Client: My target is a TNase-like domain-containing protein from a Gemmatimonadaceae bacterium, possibly just one domain of it.

Target sequence: MPYAKFPPPEWYWRFPVREYVRALDGDTFRVLIDQGDSDYSMVTVRLEGIDCYELGDPNGKGIEAAAFADYRMLAARSITIETTDARERYTFGRYRGLVFCDGKNLADLLRAAGYEKPGDSA

Starting 66-residue minibinder: MKEYKKLIIEIYELIQEAKKKNPKNEKLKRLKKIFLEMYANPDRMKKYPDKVEEEIEKIEEELKKL

Modelled complex:
């Protein structure tokens, strides 16, 4: 961030999700975020810190990851988005950040459920 | 035709309930696989809504028996 000497406060980039639309895959979602004062944006959010199995995974783990994430998002009473990277918060209607379902980090839930791709390849 | 959101929540909750009773149940594993195949193919729900609805009801009934 060329303007700041310090990272922005985390809460400054925290948005409630007004409406959850759908999982595109295990780590990518379509949501309507509340930016305050009735200013809503329809965006795609890519989870930071995890790389889930692709939808085309030959063992079906990508489909299973998407269904799991979709369920956690649909069942949540509260969803918030947090961006932790001030350099590129928004590109082509896409955010990169953390997603919290009822205060729980969705990436952590996906990892614990076994949906993170193995991290040994480049 | 059921809303897609209700399908996801209702079926997944029934799966989780049956898993608590018997996590190694082979019938549960088969029903989950069928659900995931339906989840992966949403265009089938549009093309064959009556058949998909019947299949959903069967899955729900079988999950409730577990």
């Amino acid at each position: 961030m060329p303007y700041a000497k310090f990272p922005p406060p985390e809460w400054y980039w925290r948005f409630p999700v007004r409406e959850y639309v759908r999982a595109l895959d295990g780590d990518t979602f379509r949501v309507l975020i509340d930016q305050g004062d009735s200013d809503y944006s329809m965006v795609t959010v890519r989870l930071e810190g995890i790389d889930c199995y692709e939808l085309g995974d030959p063992n079906g783990k990508g489909i299973e990851a998407a269904a799991f994430a979709d369920y956690r998002m649909l069942a949540a009473r509260s969803i918030t988005i947090e961006t932790t990277d001030a350099r590129e918060r928004y590109t082509f209607g896409r955010y990169r950040g953390l997603v919290f379902c009822d205060g729980k980090n969705l990436a952590d839930l996906l990892r614990a459920a076994g949906y993170e791709k193995p991290g040994d390849s480049a | 035709m059921k809303e897609y959101k209700k399908l996801i929540i209702e079926i997944y909750e029934l799966i989780q309930e049956a898993k608590k009773k018997n996590p190694k149940n082979e019938k549960l594993k088969r029903l989950k696989k069928i659900f995931l195949e339906m989840y992966a193919n949403p265009d089938r729900m549009k093309k064959y809504p009556d058949k998909v609805e019947e299949e959903i009801e069967k899955i729900e009934e079988e999950l409730k028996k577990l």

How does the binder sit?

Consultant: Two binder helices lie against a helical stretch of the target. On the first, K5, I8 and I9 meet target L74, I8 and E13 touch Y71, and Y12 covers A67, F68 and Y71. On the second, K32 forms a salt bridge with target E64, L36 touches E64, and A40 touches I63. Binder Y39 rests against A66, A67 and D70, hydrogen-bonding to D70 and the A66 backbone. All structures and binding effects here are computed, not measured.

Client: I only have budget for variants expected to improve binding. Does the first trial, Y4E/K32G, qualify?

Consultant: It doesn't; predicted binding goes down, and no reliable pose emerges. Y4 only grazes target D70, and glutamate would put a like charge nearby. K32G removes the salt bridge to target E64 and may loosen the second helix. Either swap could be responsible.

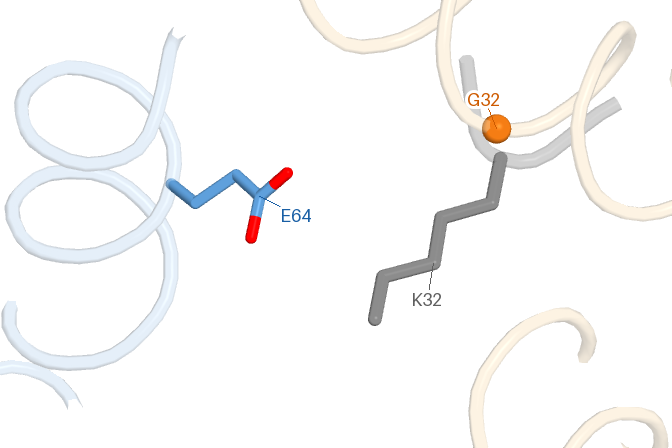
K32G beside target E64, with the old side chain in gray, the new in orange and the target in blue. Only one of the repeated predictions is pictured each time, with dashes for its possible hydrogen bonds; the text counts only contacts that most of the models share.

Client: Is Y12M tolerated without loss of predicted affinity?

Consultant: Yes, and predicted affinity even improves greatly. Methionine keeps the tyrosine's contacts with target A67, F68 and Y71, while binder Q16 gains one with F68. A flexible nonpolar chain probably fits beside those aromatic rings better than another rigid ring does. This becomes the running best.

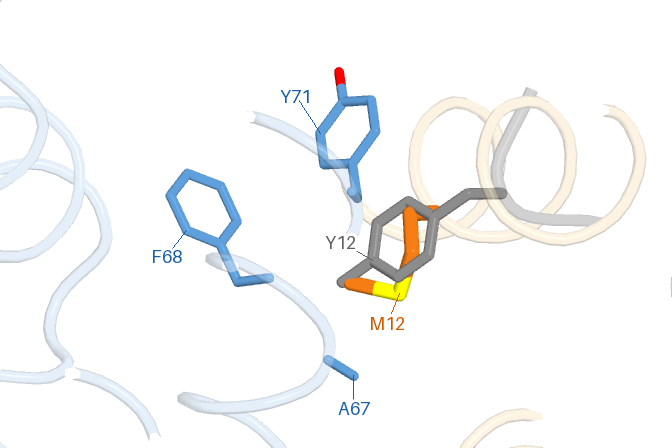
Y12M with target A67, F68 and Y71.

Client: What happens to binding in the E13G/Y39H variant?

Consultant: It likely drops a long way. Glycine all but loses E13's contact with target Y71. Histidine still reaches A67 and hydrogen-bonds to D70, but gives up A66 and its backbone bond. Binder L36 also loses target I63, which it touches in the running best. Both helices shed contacts, so the blame can't be divided.

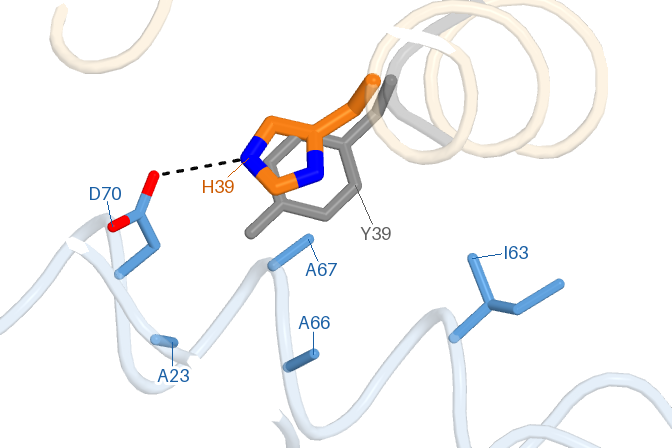
Y39H with target A23, I63, A66, A67 and D70.

Client: Is this binder improved by L36D?

Consultant: It appears not; predicted binding worsens sharply, and the binder finds no convincing placement. Leucine lies against target I63 and E64. Aspartate offers less nonpolar surface and brings a negative charge toward E64, both plausible penalties.

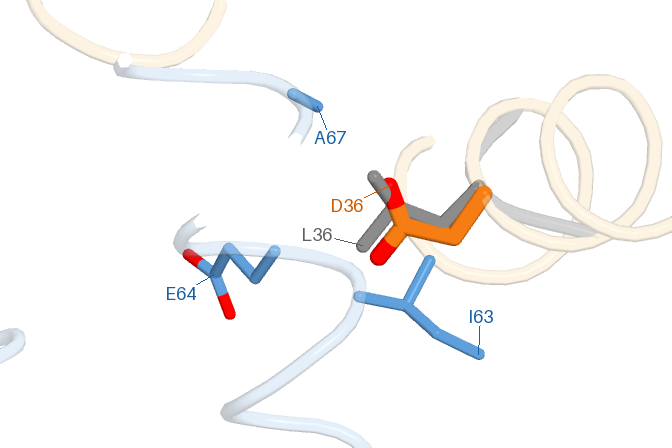
L36D laid onto the earlier pose, with target I63, E64 and A67.

Client: Give a verdict on L36K: tighter, looser, or same binding?

Consultant: Much looser, in the prediction. Lysine keeps both of leucine's partners and adds a salt bridge to target E64, while binder Y4 gains a hydrogen bond to D70. However, binder K32 loses its packing against E64, and I9 loses target Y71. Since either charge fares badly, position 36 seems to need a nonpolar side chain more than an ion pair.

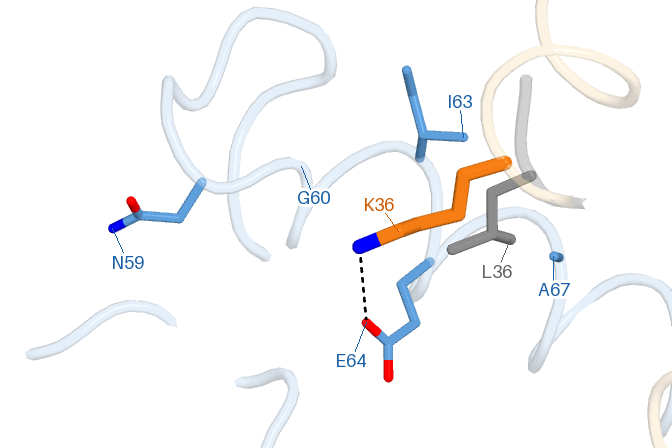
L36K with target N59, G60, I63, E64 and A67.

Client: What happens to affinity when M12F/A40V is introduced?

Consultant: Predicted affinity falls steeply, with no dependable pose. Phenylalanine returns a rigid ring to the spot facing target A67, F68 and Y71. Valine adds branched bulk where alanine touches I63. Crowding is conceivable at either place.

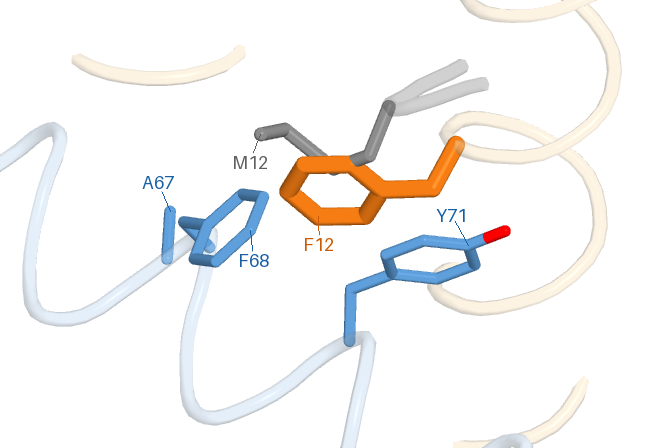
M12F with target A67, F68 and Y71.

Client: Does I8H/E13Y/Y39S qualify for my budget?

Consultant: It doesn't; computed binding goes far down, and the placement becomes uncertain. I8, only brushing target L74 in the running best, turns polar, and the E13 contact with Y71 is handed to a bulky ring. Serine is probably too short to replace Y39 across A66, A67 and D70, though no swap is isolated.

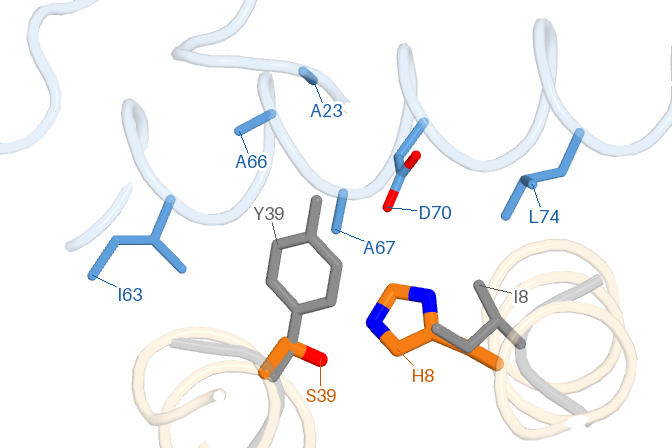
Y39S and I8H laid onto the earlier pose, with target A23, I63, A66, A67, D70 and L74.

Client: Is M12R/K32A/A40D tolerated?

Consultant: No, much of the predicted affinity is lost, along with any clear pose. Charges now face nonpolar surface in two places: arginine at target A67, F68 and Y71, and aspartate at I63. Alanine also drops the salt bridge to E64. Any of these could hurt.

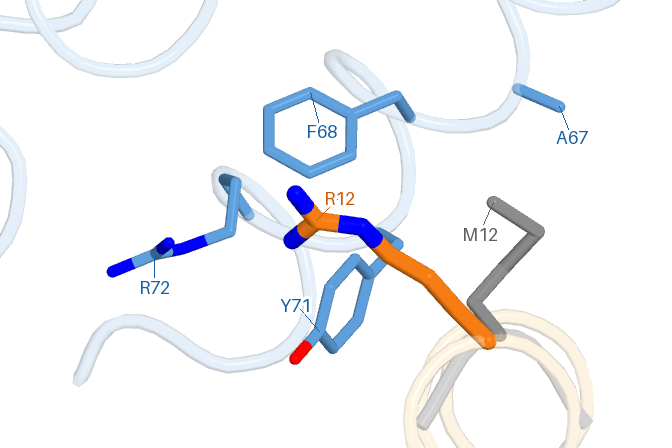
M12R laid onto the earlier pose, with target A67, F68, Y71 and R72.

Client: What happens to binding with M12R/K19M/K32I?

Consultant: It likely falls heavily, with no trustworthy complex to inspect. In the running best, binder K19 hydrogen-bonds to target Y115, and both K19 and K32 form salt bridges with E64. Nonpolar replacements can make none of those bonds. M12R is suspect again, but is never tested alone.

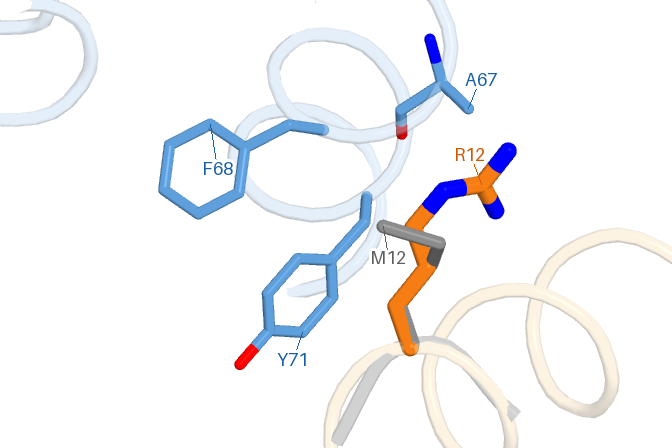
M12R laid onto the earlier pose, with target A67, F68 and Y71.

Client: Is the binder improved by K5M/I9A?

Consultant: It appears not; predicted binding worsens. Methionine keeps target L74 and adds D70, and binder Q16 gains a hydrogen bond to Y115. But where I9 spans target Y71, L74 and A75, alanine reaches only Y71. That lost nonpolar coverage may outweigh the gains.

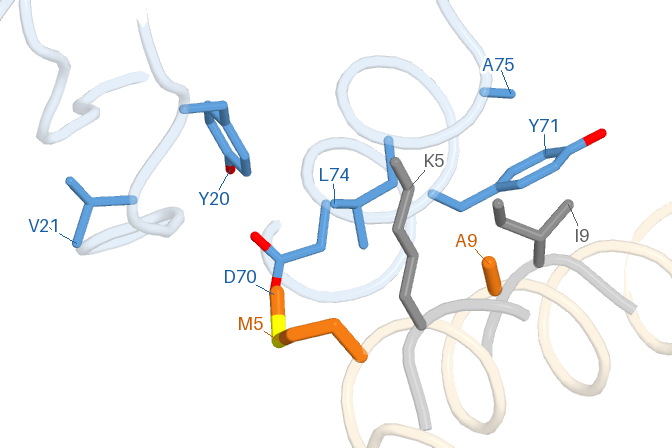
I9A and K5M with target Y20, V21, D70, Y71, L74 and A75.

Client: Your verdict on K32V/Y39F: tighter, looser, or same?

Consultant: Far looser, as modelled, and without a settled pose. Valine cannot form a salt bridge with target E64 and suits helices poorly. Phenylalanine keeps the ring but lacks the hydroxyl for bonding to D70 and the A66 backbone. The two effects can't be separated.

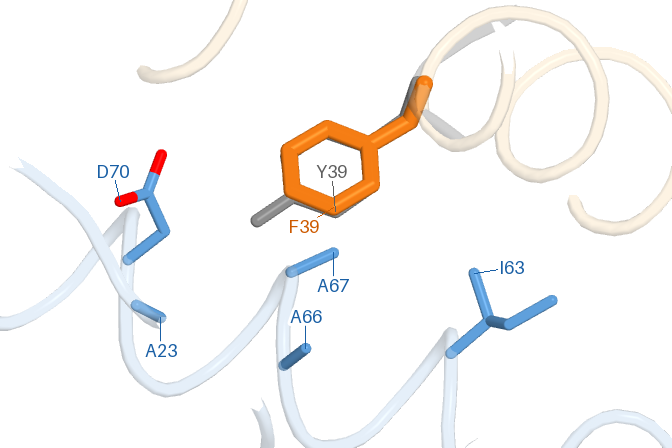
Y39F with target A23, I63, A66, A67 and D70.

Client: What happens to affinity when K5R/I9V goes in?

Consultant: Predicted affinity rises. Arginine keeps lysine's contact with target L74 and adds hydrogen bonds to the backbone of Y20 and V21, on a strand. Valine, although smaller than isoleucine, still covers Y71, L74 and A75. Arginine's long reach and multiple donors offer a plausible explanation, though the swaps arrive together. Both join M12 in the running best.

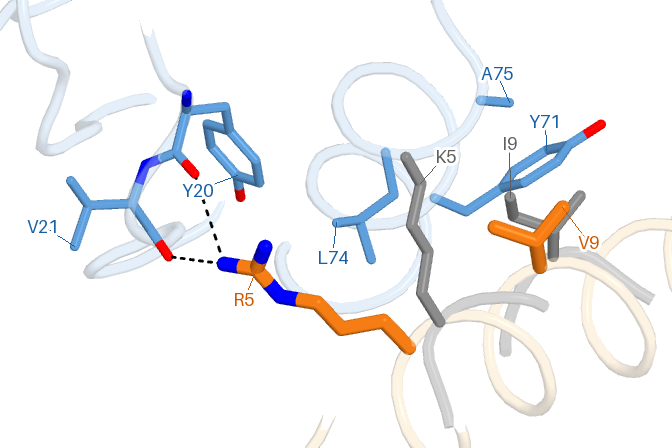
I9V and K5R with target Y20, V21, Y71, L74 and A75.

Client: Does Q16E/K32F/Y39W earn a place in my budget?

Consultant: It qualifies; predicted binding goes up. Tryptophan loses the A66 backbone bond but keeps target A66, A67 and the hydrogen bond to D70, and its larger ring also reaches I63. Phenylalanine lies against E64 without a salt bridge, so that bridge is apparently dispensable here. E16 touches F68 as glutamine does, while binder M12 loses A67. No single swap can take the credit, and all three enter the running best.

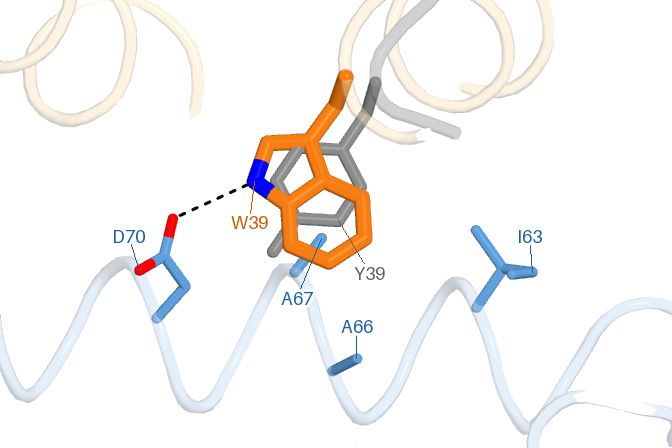
Y39W with target I63, A66, A67 and D70.

Client: Is K24E tolerated without loss of affinity?

Consultant: Yes, with predicted affinity about unchanged. Position 24 sits in a binder loop, and neither residue makes lasting contact with the target, which probably explains why reversing the charge matters little. The running best keeps K24.

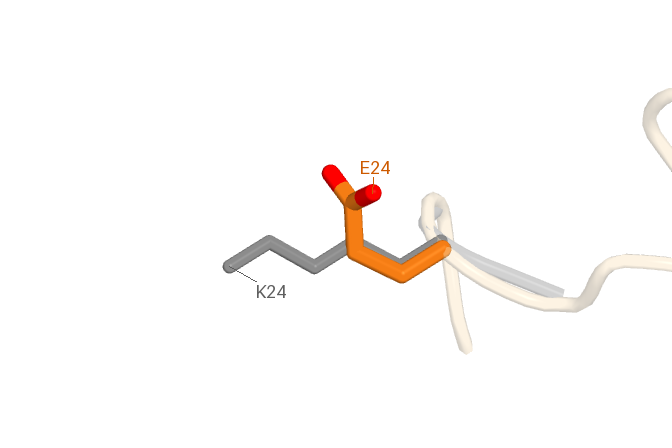
K24E, with no target residue near enough to draw.

Client: What happens to binding in the R5N/E16R variant?

Consultant: It likely goes down a great deal, and the pose shifts. Asparagine still touches target L74 but loses the backbone bonds to Y20 and V21. Arginine at 16 trades the F68 contact for a hydrogen bond to Y71 and comes close to target R72. Lost anchoring and repulsion between like charges may both contribute.

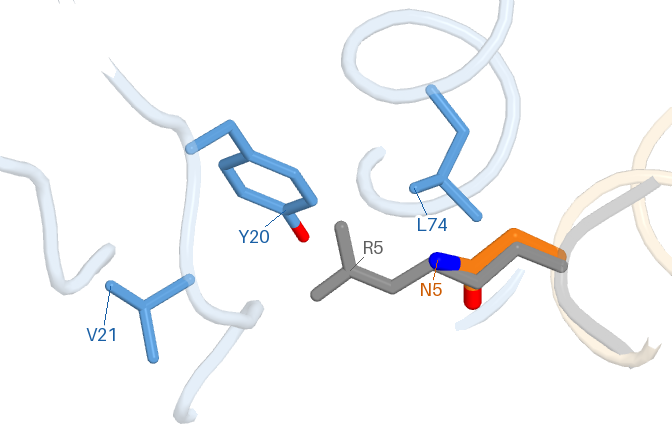
R5N with target Y20, V21 and L74.

Client: Is the binder improved by P42F/R44F?

Consultant: It appears not; predicted binding is far worse. Neither original residue, on the third helix, steadily touches the target. F42 gains a contact with target R22, and F44 gains none. The contacts don't explain the loss; perhaps the swaps disturb the binder's own fold.

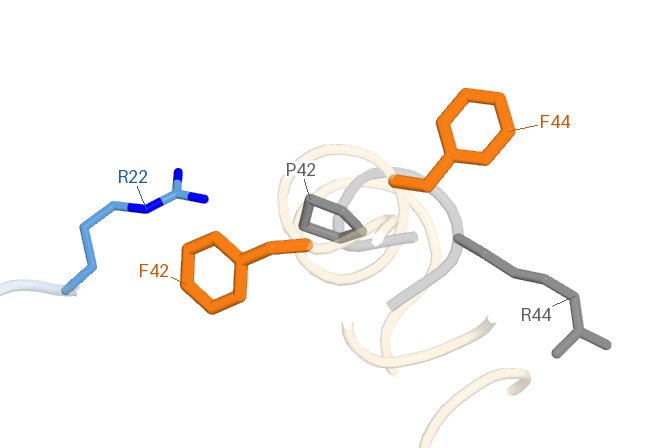
P42F and R44F with target R22.

Client: And R5K/I8V/E16D: tighter, looser, or same?

Consultant: Much looser, by prediction. Lysine keeps the charge and the contact with target L74, but not the bonds to Y20 and V21. V8 retains L74 and adds Y71, while the shorter D16 only skims F68 and Y71. Chemically similar swaps can evidently be costly together, perhaps because reach matters at 5 and 16.

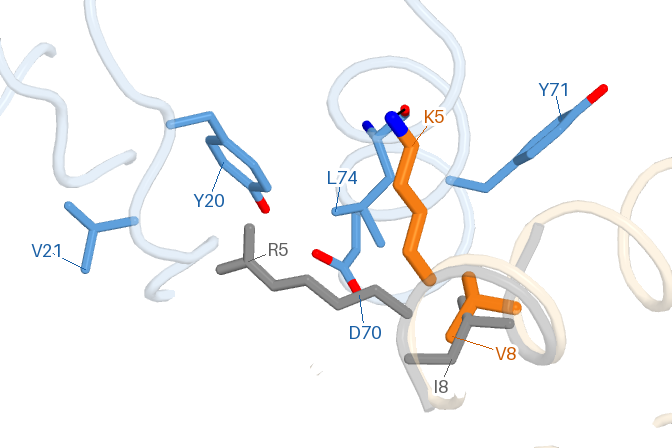
R5K and I8V with target Y20, V21, D70, Y71 and L74.

Client: Which design comes out best overall?

Consultant: The one carrying K5R/I9V/Y12M/Q16E/K32F/Y39W. It is predicted to bind far better than the start, with a confidently modelled interface.

Final sequence: MKEYRKLIVEIMELIEEAKKKNPKNEKLKRLFKIFLEMWANPDRMKKYPDKVEEEIEKIEEELKKL

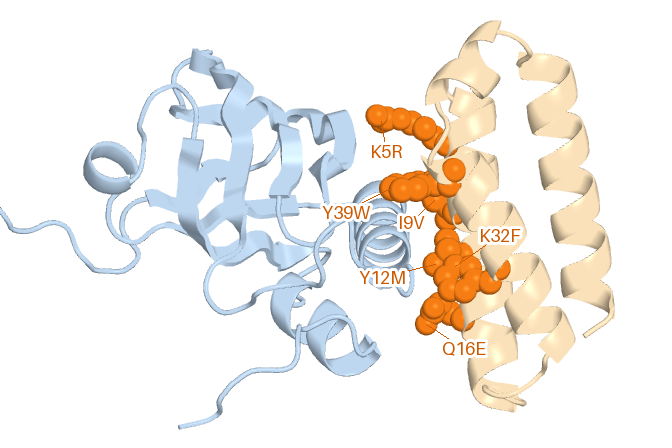
The final complex, with the target pale blue, the binder pale orange and side chains differing from the start as orange spheres.

Client: So what does this target want from a binder?

Consultant: The predictions favor mostly nonpolar coverage of the target helix from I63 to A75, supported by a few hydrogen bonds. On the binder's first helix, they favor flexible methionine at 12 against target F68 and Y71, the one gain traced to a single swap. I8 covers L74, and position 9 seems to need at least valine's bulk to span Y71, L74 and A75. Arginine at 5 reaches the Y20 and V21 backbone, while glutamates at 13 and 16 lie against Y71 and F68.

On the second helix, they favor leucine at 36 against target I63 and E64, and at 39 a large ring that can donate a hydrogen bond to D70. Phenylalanine at 32 can sit against E64 without a salt bridge.

Above all, the predictions argue against aspartate or lysine at 36. With less certainty, since these swaps come in groups, they discourage phenylalanine or arginine at 12, shorter side chains at 5, 16 and 39, positive charge near target R72, glycine at helical contact positions, and aromatic replacements for the binder's P42 and R44.